The target is 2-C-methyl-D-erythritol 2,4-cyclodiphosphate synthase, a bacterial enzyme.

Target sequence: MSLLLRVGIGYDSHRFGEGGPMRLGGIDIPSDRHCAGHSDGDAICHAVTDALLGAAGLGDIGEMFPDTDAANKGKDSVVMLEAAVSRLHAAGWRVGNVDITVITQQPKIGPHRAAMRDRLATVLGVNSTEVFVKGKTNEGLGWIGREEGLGVIATATILAIGSSTL

Starting binder, a 90-residue miniprotein: GRVNIKLKIRVKLESGEVKEYDYSEAEEYTEIELKPGEKYEKDDLTVTAKERENGVKVTIKYKNLNIRLIIDVEGKKVKKVTVEVVVIEN

Structure prediction before any mutation:
């Protein structure tokens, strides 16, 4: 018995480095800081990648794009997400919807929500109404409140290619 | 409304070998044949085949829906791609 719908979850966090812009949700946000890491630091793209791969049972971003592979240094996270979507399709799945929570003191997410939704929807091959992005300050607590970095939680549904909903 | 895409893909190699990818079943399909580099367009449906390092990328786009299939044939030469597709809107 096979299901026509599956769900995945992804998490990613990044330490802040000095100087902007911040790459987040496939767009550049004016900022005095950026997300540090081996790629362009786009934690939204990373968390969404993990959610999709997990939903399909295809692994995670680290397995697909190992840090030990020099080809991945500085890689555009949108390109990584595009590749994951292609792998998803090859396995017989397509993206349903994606819901994203960014946990950070800065930057504020609201002003950038529409642009992120549009960019991510294009990358995912869905309508912008299937993507949502929201921010939380974590109540000023912990390493989030101390502005040491940010965290992202993403959930995603995937649908069997050829399936219909309602 | 809702969009449902029923899909089968056949990739024919220059060797004569055929690889089949059956994603769904339908009573009838529009059959589209493309060589690498070619594009089919009719109404809101676009289907492309693009040569890649180790195979071919087949893209099926209908309005905002965009399905991208990378078919790895281990660097073998692709002669043509047949896409059998039907789009059902409710």
């Amino acid at each position: 018995m096979s299901l026509l719908l599956r769900v995945g979850i992804g998490y990613d966090s990044h330490r802040f480095g000095e100087g902007g812009p911040m790459r987040l949700g496939g767009i550049d946000i004016p900022s005095d800081r950026h997300c540090a890491g081996h790629s362009d630091g786009d934690a939204i793209c990373h968390a969404v990648t993990d959610a999709l791969l997990g939903a399909a049972g295809l692994g995670d971003i680290g397995e697909m794009f190992p840090d030990t592979d020099a080809a991945n240094k500085g890689k555009d996270s949108v390109v990584m997400l595009e590749a994951a979507v292609s792998r998803l399709h090859a396995a017989g799945w397509r993206v349903g919807n994606v819901d994203i929570t960014v946990i950070t003191q800065q930057p504020k997410i609201g002003p950038h929500r529409a642009a992120m939704r549009d960019r991510l929807a294009t990358v995912l091959g869905v309508n912008s109404t299937e993507v949502f992005v929201k921010g939380k300050t974590n109540e000023g607590l912990g390493w989030i409140g101390r502005e040491e970095g940010l965290g992202v939680i993403a959930t995603a549904t995937i649908l069997a290619i050829g399936s219909s909903t309602l | 409304g809702r969009v449902n895409i029923k899909l089968k893909i056949r990739v024919k190699l220059e060797s004569g070998e055929v690889k089949e990818y059956d994603y769904s079943e339908a009573e009838e399909y529009t059959e589209i044949e493309l060589k690498p580099g070619e594009k089919y367009e009719k109404d809101d449906l676009t289907v492309t085949a693009k040569e890649r390092e180790n195979g071919v990328k087949v893209t099926i786009k209908y309005k905002n829906l965009n399905i991208r299939l990378i078919i790895d044939v281990e660097g073998k030469k692709v002669k043509k791609v047949t896409v059998e597709v039907v789009v059902i809107e409710n």

Every structure and binding effect described here is a computed estimate that would need to be confirmed by experiment.

The first candidate carried two mutations, N to L at position 54 and I to M at position 67. It was predicted to bind about as well as the starting design, so the start remained the incumbent. Position 54 lies in a binder loop and had no steady contact with the target before or after. Position 67, on a binder strand, moved from the target's H89 to its R94 as the whole binder shifted. The binder's R52 gained a salt bridge with the target's E82, but N4, I5 and K6 lost hydrogen bonds to the target's G162–S163 loop. These gains and losses may roughly have cancelled.

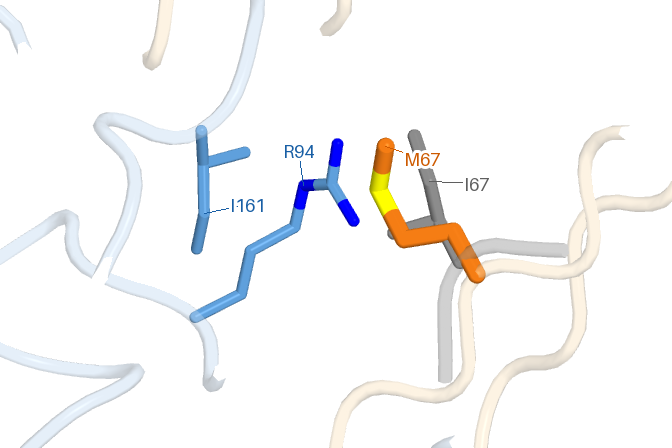
Close-up of I to M at position 67 near the target's R94 and I161, with the old side chain in gray, the new one in orange and the target's residues in blue. Dashes in these pictures mark polar contacts in a single prediction; a bond that most other predictions lack is treated as absent in the text.

The next candidate combined L to V at position 65 with L to K at position 69, both on the same binder strand as position 67. It was predicted to bind more weakly, and the incumbent stayed. In the incumbent, L65 made only slight contact with the target's R94 and G125, while L69 rested against H89. The variant had no reliable predicted placement, so its own contacts can't be read. A likely factor is K69, which puts a charged side chain where a nonpolar one had sat.

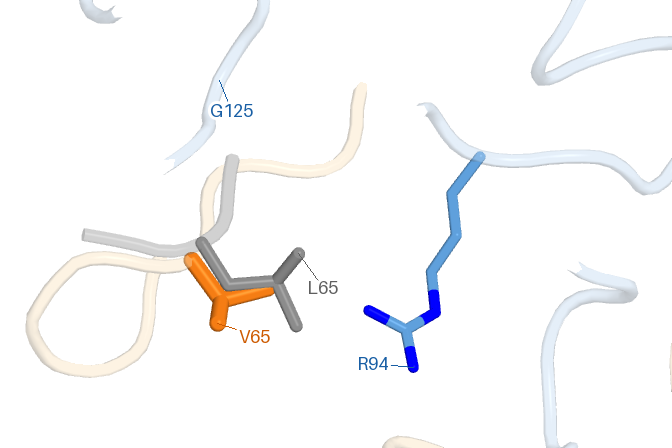
Close-up of L to V at position 65, with the variant laid onto the earlier design's pose, near the target's R94 and G125.

Three mutations came together in the following candidate: V to Q at position 3, Y to Q at position 23 and L to W at position 69. The predicted effect was negative, and the incumbent was kept. V3, on the first binder strand, had only grazed the target's R94. Y23, in a loop, had lain against G92 and I161, and L69 against H89. No trustworthy pose emerged for the variant. Q23 has no aromatic ring to cover G92 and I161, which may have contributed, though the three changes can't be separated.

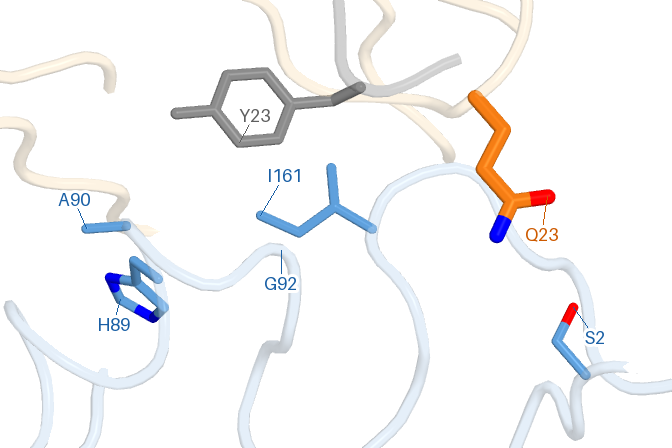
Close-up of Y to Q at position 23, with the variant laid onto the earlier design's pose, near the target's S2, H89, A90, G92 and I161.

Another candidate paired I to V at position 5 with L to Q at position 69. It was a poorer predicted binder than the incumbent, which held its place. I5 sits on the first binder strand, where its backbone hydrogen-bonded with the backbone of the target's G162. L69 again supplied the contact with H89. The variant's position on the target was too uncertain to compare. Since V is a mild change from I, the polar Q69 is the more obvious suspect, but this pair doesn't prove it.

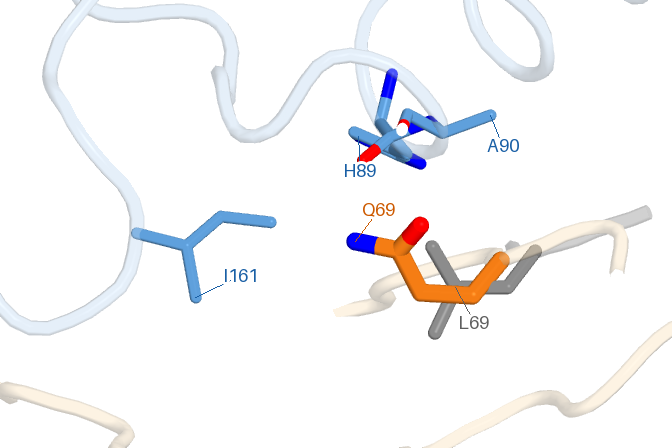
Close-up of L to Q at position 69, with the variant laid onto the earlier design's pose, near the target's H89, A90 and I161.

Next came R to K at position 2, N to L at position 66 and L to K at position 69. This candidate was expected to be a weaker binder, and the incumbent was not replaced. R2, in a loop near the start of the binder, had touched the target's T165. N66, on the strand, had shared a backbone hydrogen bond with G125, and L69 had covered H89. With no dependable model of the variant, the fate of those contacts is unknown. R to K keeps the positive charge, so the charge newly placed at position 69 seems the likelier problem.

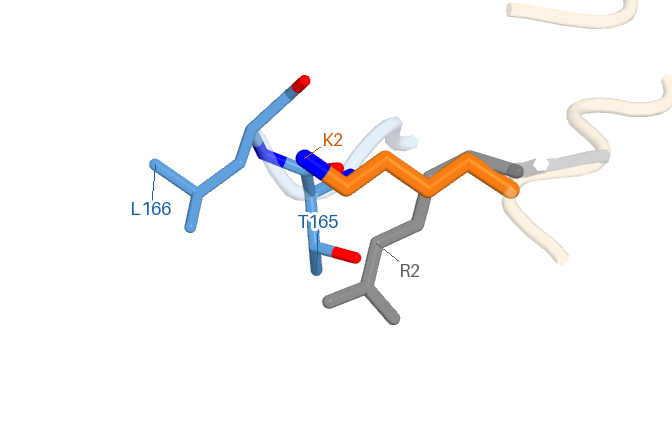
Close-up of R to K at position 2, with the variant laid onto the earlier design's pose, near the target's T165 and L166.

The candidate after that changed I to H at position 5, L to I at position 65 and I to L at position 67. It, too, was predicted to bind more weakly than the incumbent, which was retained. I5 had met G162 through its backbone, L65 had made only light contact with R94 and G125, and I67 had pressed on H89. The variant could not be placed with any assurance. Two of the swaps exchange one nonpolar side chain for another of the same size, and the contacts don't explain the drop.

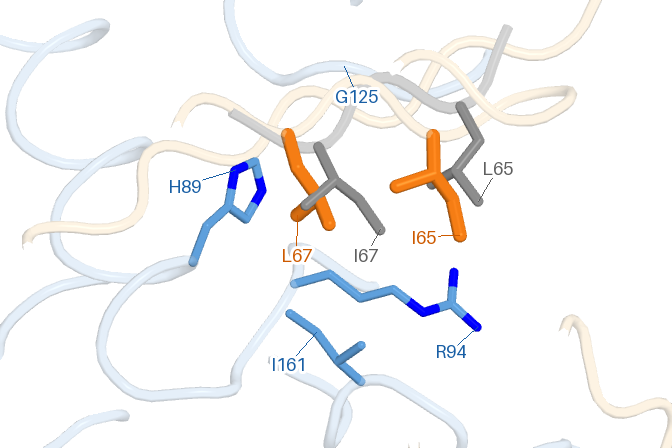
Close-up of I to L at position 67 and L to I at position 65, with the variant laid onto the earlier design's pose, near the target's H89, R94, G125 and I161.

Positions 5 and 67 changed again in the next candidate, this time I to N and I to Y. The predicted effect was negative, and the incumbent stood. The original residues had provided the backbone hydrogen bond with G162 and the nonpolar contact with H89. Once more the prediction gave no clear placement. Y67 is much bulkier than I67 and may have been hard to fit, while N5 swaps a nonpolar side chain for a polar one; either could matter.

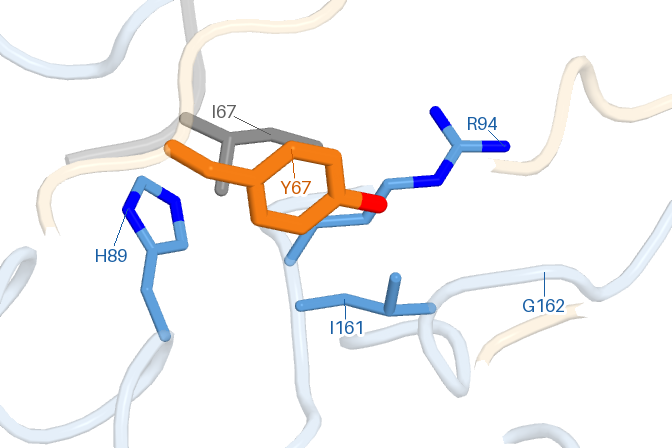
Close-up of I to Y at position 67, with the variant laid onto the earlier design's pose, near the target's H89, R94, I161 and G162.

The following candidate carried N to D at position 66, I to L at position 70 and D to P at position 72. It was predicted to bind far more tightly and became the new incumbent. I70, at the end of the strand, had touched only the target's S86; L70 reached both E82 and S86 on the same helix, and its backbone hydrogen-bonded to S86 and H89. P72, in the loop beyond, rested on A90, where D72 had made no steady contact. D66 lost the backbone hydrogen bond with G125.

The binder also shifted. Y21 now lay against A90, the side chain of Y23 hydrogen-bonded to the backbone of H89, and R52 formed a salt bridge with E82. In exchange, N4, I5 and K6 lost hydrogen bonds to the G162–S163 loop. More nonpolar contact along the helix may account for part of the gain, but the three mutations can't be credited separately.

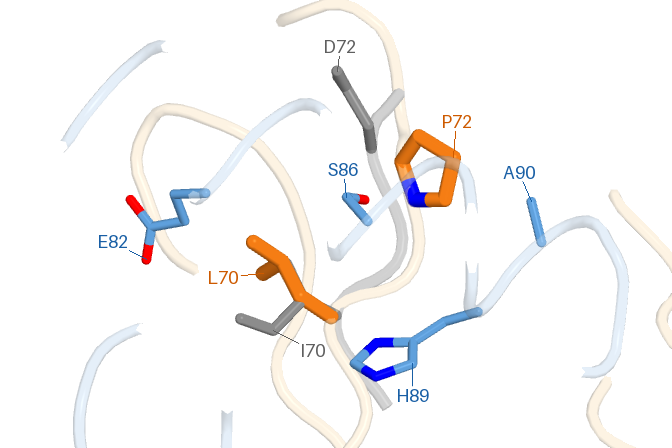
Close-up of I to L at position 70 and D to P at position 72, with the old binder laid onto the new pose, near the target's E82, S86, H89 and A90.

From this new incumbent, a candidate changed Y to F at position 23, R to T at position 52 and L to Y at position 69. It was expected to be a far weaker binder, so it was not carried forward. Y23 had hydrogen-bonded to the backbone of H89 while covering G92 and I161, R52 had paired with E82, and L69 had lain against H89 and I161. The variant's pose was unclear. F lacks the hydroxyl needed for Y23's hydrogen bond, and T lacks the charge for the salt bridge, so lost polar contacts are a plausible cause.

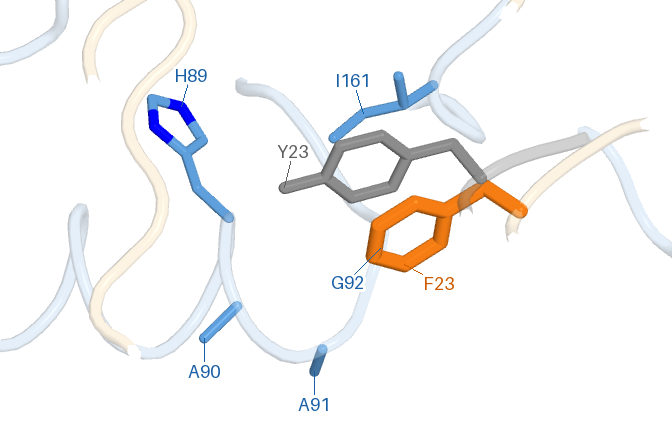
Close-up of Y to F at position 23 near the target's H89, A90, A91, G92 and I161.

L to M at position 7 and L to A at position 69 made up the next candidate. It was a much poorer predicted binder, and the incumbent remained. L7, on the first strand, had only brushed I161, whereas L69 covered both H89 and I161. No firm position was predicted for the variant. A69 is probably too small to replace the leucine's contact.

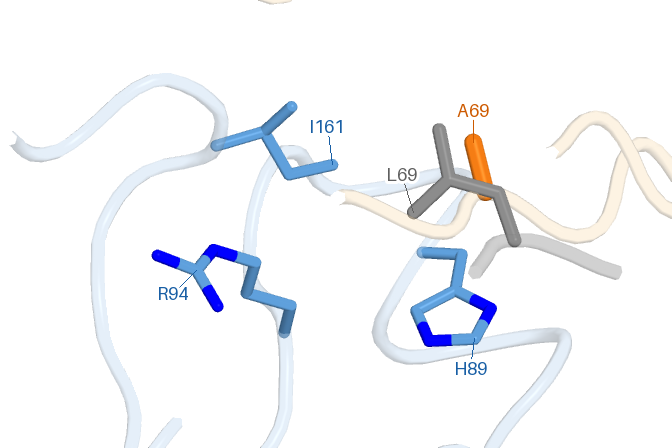
Close-up of L to A at position 69, with the variant laid onto the earlier design's pose, near the target's H89, R94 and I161.

Another candidate combined G to E at position 1 with L to I at position 70. It was predicted to bind far more weakly, leaving the incumbent in place. G1 had no steady contact, while L70 touched E82 and S86 and hydrogen-bonded through its backbone to S86 and H89. The variant lacked a credible pose. L and I are equally large and nonpolar, and the contacts don't show why the result was so poor, or which mutation was responsible.

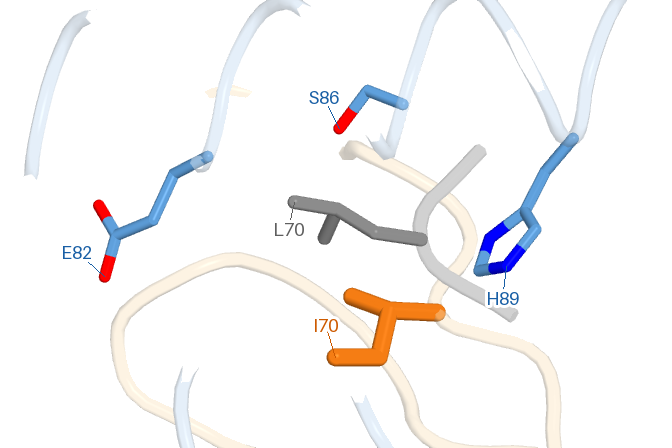
Close-up of L to I at position 70 near the target's E82, S86 and H89.

N to L at position 54 and I to M at position 67 then returned as a pair, now on the improved background. This time the candidate was predicted to bind more tightly than the incumbent, and it took over. N54 had hydrogen-bonded to E82; L54 instead rested against E82 and the neighboring A83. M67 kept the contact with R94 that I67 already had, and L65 lost its contact with T165. The nonpolar contact at A83 may have helped. The same pair had made little difference on the starting design, where L54 met nothing steadily.

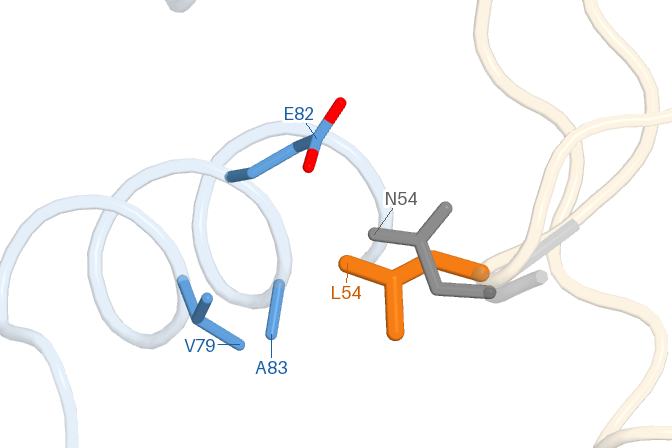
Close-up of N to L at position 54 near the target's V79, E82 and A83.

A triple change followed: Y to P at position 21, L to F at position 70 and P to A at position 72. The predicted effect was strongly negative, and the incumbent was kept. Y21 and P72 had both lain against A90, and L70 had bridged E82 and S86. The variant's placement was not reliable enough to say what replaced them. Three neighboring contacts were altered at once, among them the loss of Y21's aromatic ring, so no single cause can be named.

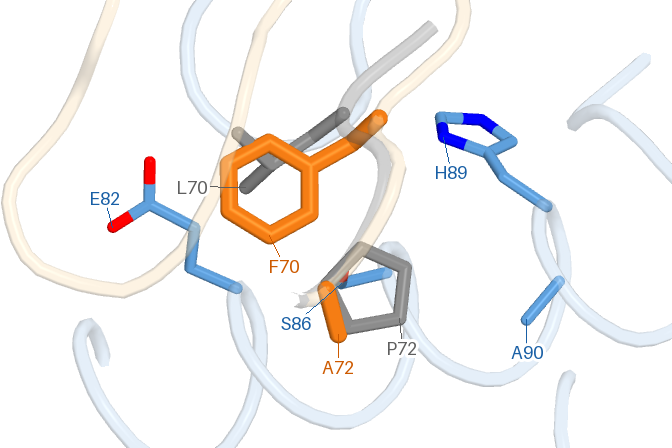
Close-up of L to F at position 70 and P to A at position 72, with the variant laid onto the earlier design's pose, near the target's E82, S86, H89 and A90.

The next candidate had N to L at position 4 and L to S at position 65. It was a better predicted binder than the incumbent and replaced it. N4, on the first strand, had made only glancing contact with G162, S163 and S164, whereas L4 sat firmly against S163 and S164. S65 settled against L166. Nearby, R2 contacted T165, V3 gained a backbone hydrogen bond with L166, and I5 touched L166 as well. L4's larger nonpolar surface may have helped to hold this loop, though the share due to S65 is unknown.

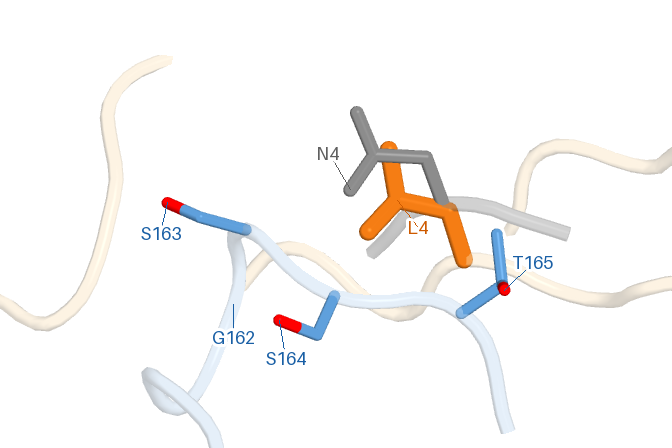
Close-up of N to L at position 4 near the target's G162, S163, S164 and T165.

Y to K at position 23 and L to T at position 54 came next. This candidate was expected to be a far weaker binder, and the incumbent held. Y23 had contacted H89, G92 and I161, and L54 had covered E82 and A83. The variant gave no usable pose. K23 has neither an aromatic ring nor a hydroxyl, which may be why it couldn't stand in for Y23.

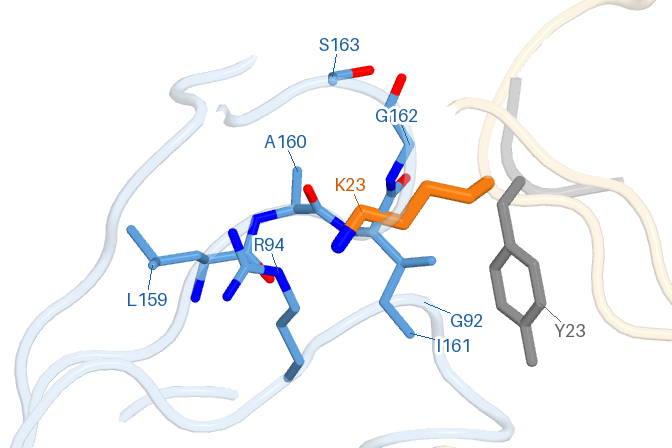
Close-up of Y to K at position 23, with the variant laid onto the earlier design's pose, near the target's G92, R94, L159, A160, I161, G162 and S163.

Another candidate brought K to M at position 6, Y to L at position 23 and L to F at position 54. It was predicted to bind much more weakly and was set aside. K6 had barely met G162, while Y23 and L54 held the contacts just described. How the variant would sit was again unresolved. L23 is nonpolar but has no hydroxyl for the hydrogen bond to H89, a possible reason for the loss.

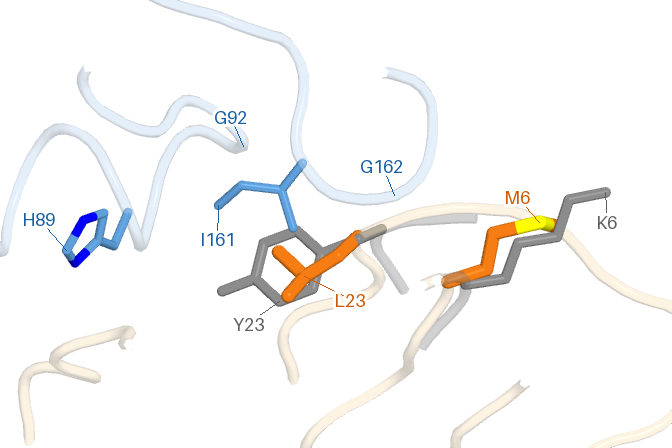
Close-up of Y to L at position 23 and K to M at position 6, with the variant laid onto the earlier design's pose, near the target's H89, G92, I161 and G162.

The best design overall was therefore the one that introduced L4 and S65. It also carries L54, D66, M67, L70 and P72, and is predicted to bind far more tightly than the start.

Final binder sequence: GRVLIKLKIRVKLESGEVKEYDYSEAEEYTEIELKPGEKYEKDDLTVTAKERELGVKVTIKYKNSDMRLLIPVEGKKVKKVTVEVVVIEN

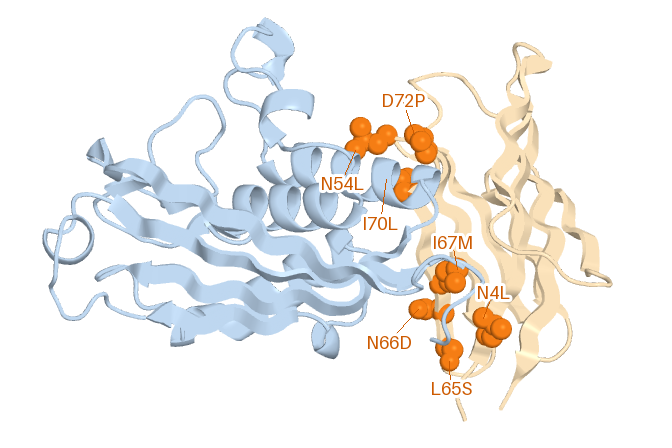
The whole final complex, with the target in pale blue, the binder in pale orange and the side chains that differ from the start shown as orange spheres.

Taken together, the predictions favor a binder that covers two neighboring parts of this target. Along the helix from E82 to A90, they favor nonpolar side chains: L at positions 54 and 70 and P at 72, with Y21 against A90. Position 70 seems particular, since designs with I or F there fared far worse, though other mutations came with them.

Where the helix meets G92 and I161, the predictions favor keeping Y23 and L69. Q, F, K and L at position 23 all appeared in weaker candidates, which fits a need for both the ring and the hydroxyl. At position 69, K, Q, W, Y and A did no better, which suggests a medium-sized nonpolar residue. Neither position was ever changed alone, so these remain strong hints, not proof.

At the loop from S163 to L166, L4 and S65 look favorable as a pair, alongside R2, V3 and I5. M67, which touches R94, I161 and L166, was helpful only together with L54, and only after the binder had shifted. The predictions advise against putting charge at position 69, giving up the tyrosine at 23, or assuming that a mutation which does little in one design will do little in the next.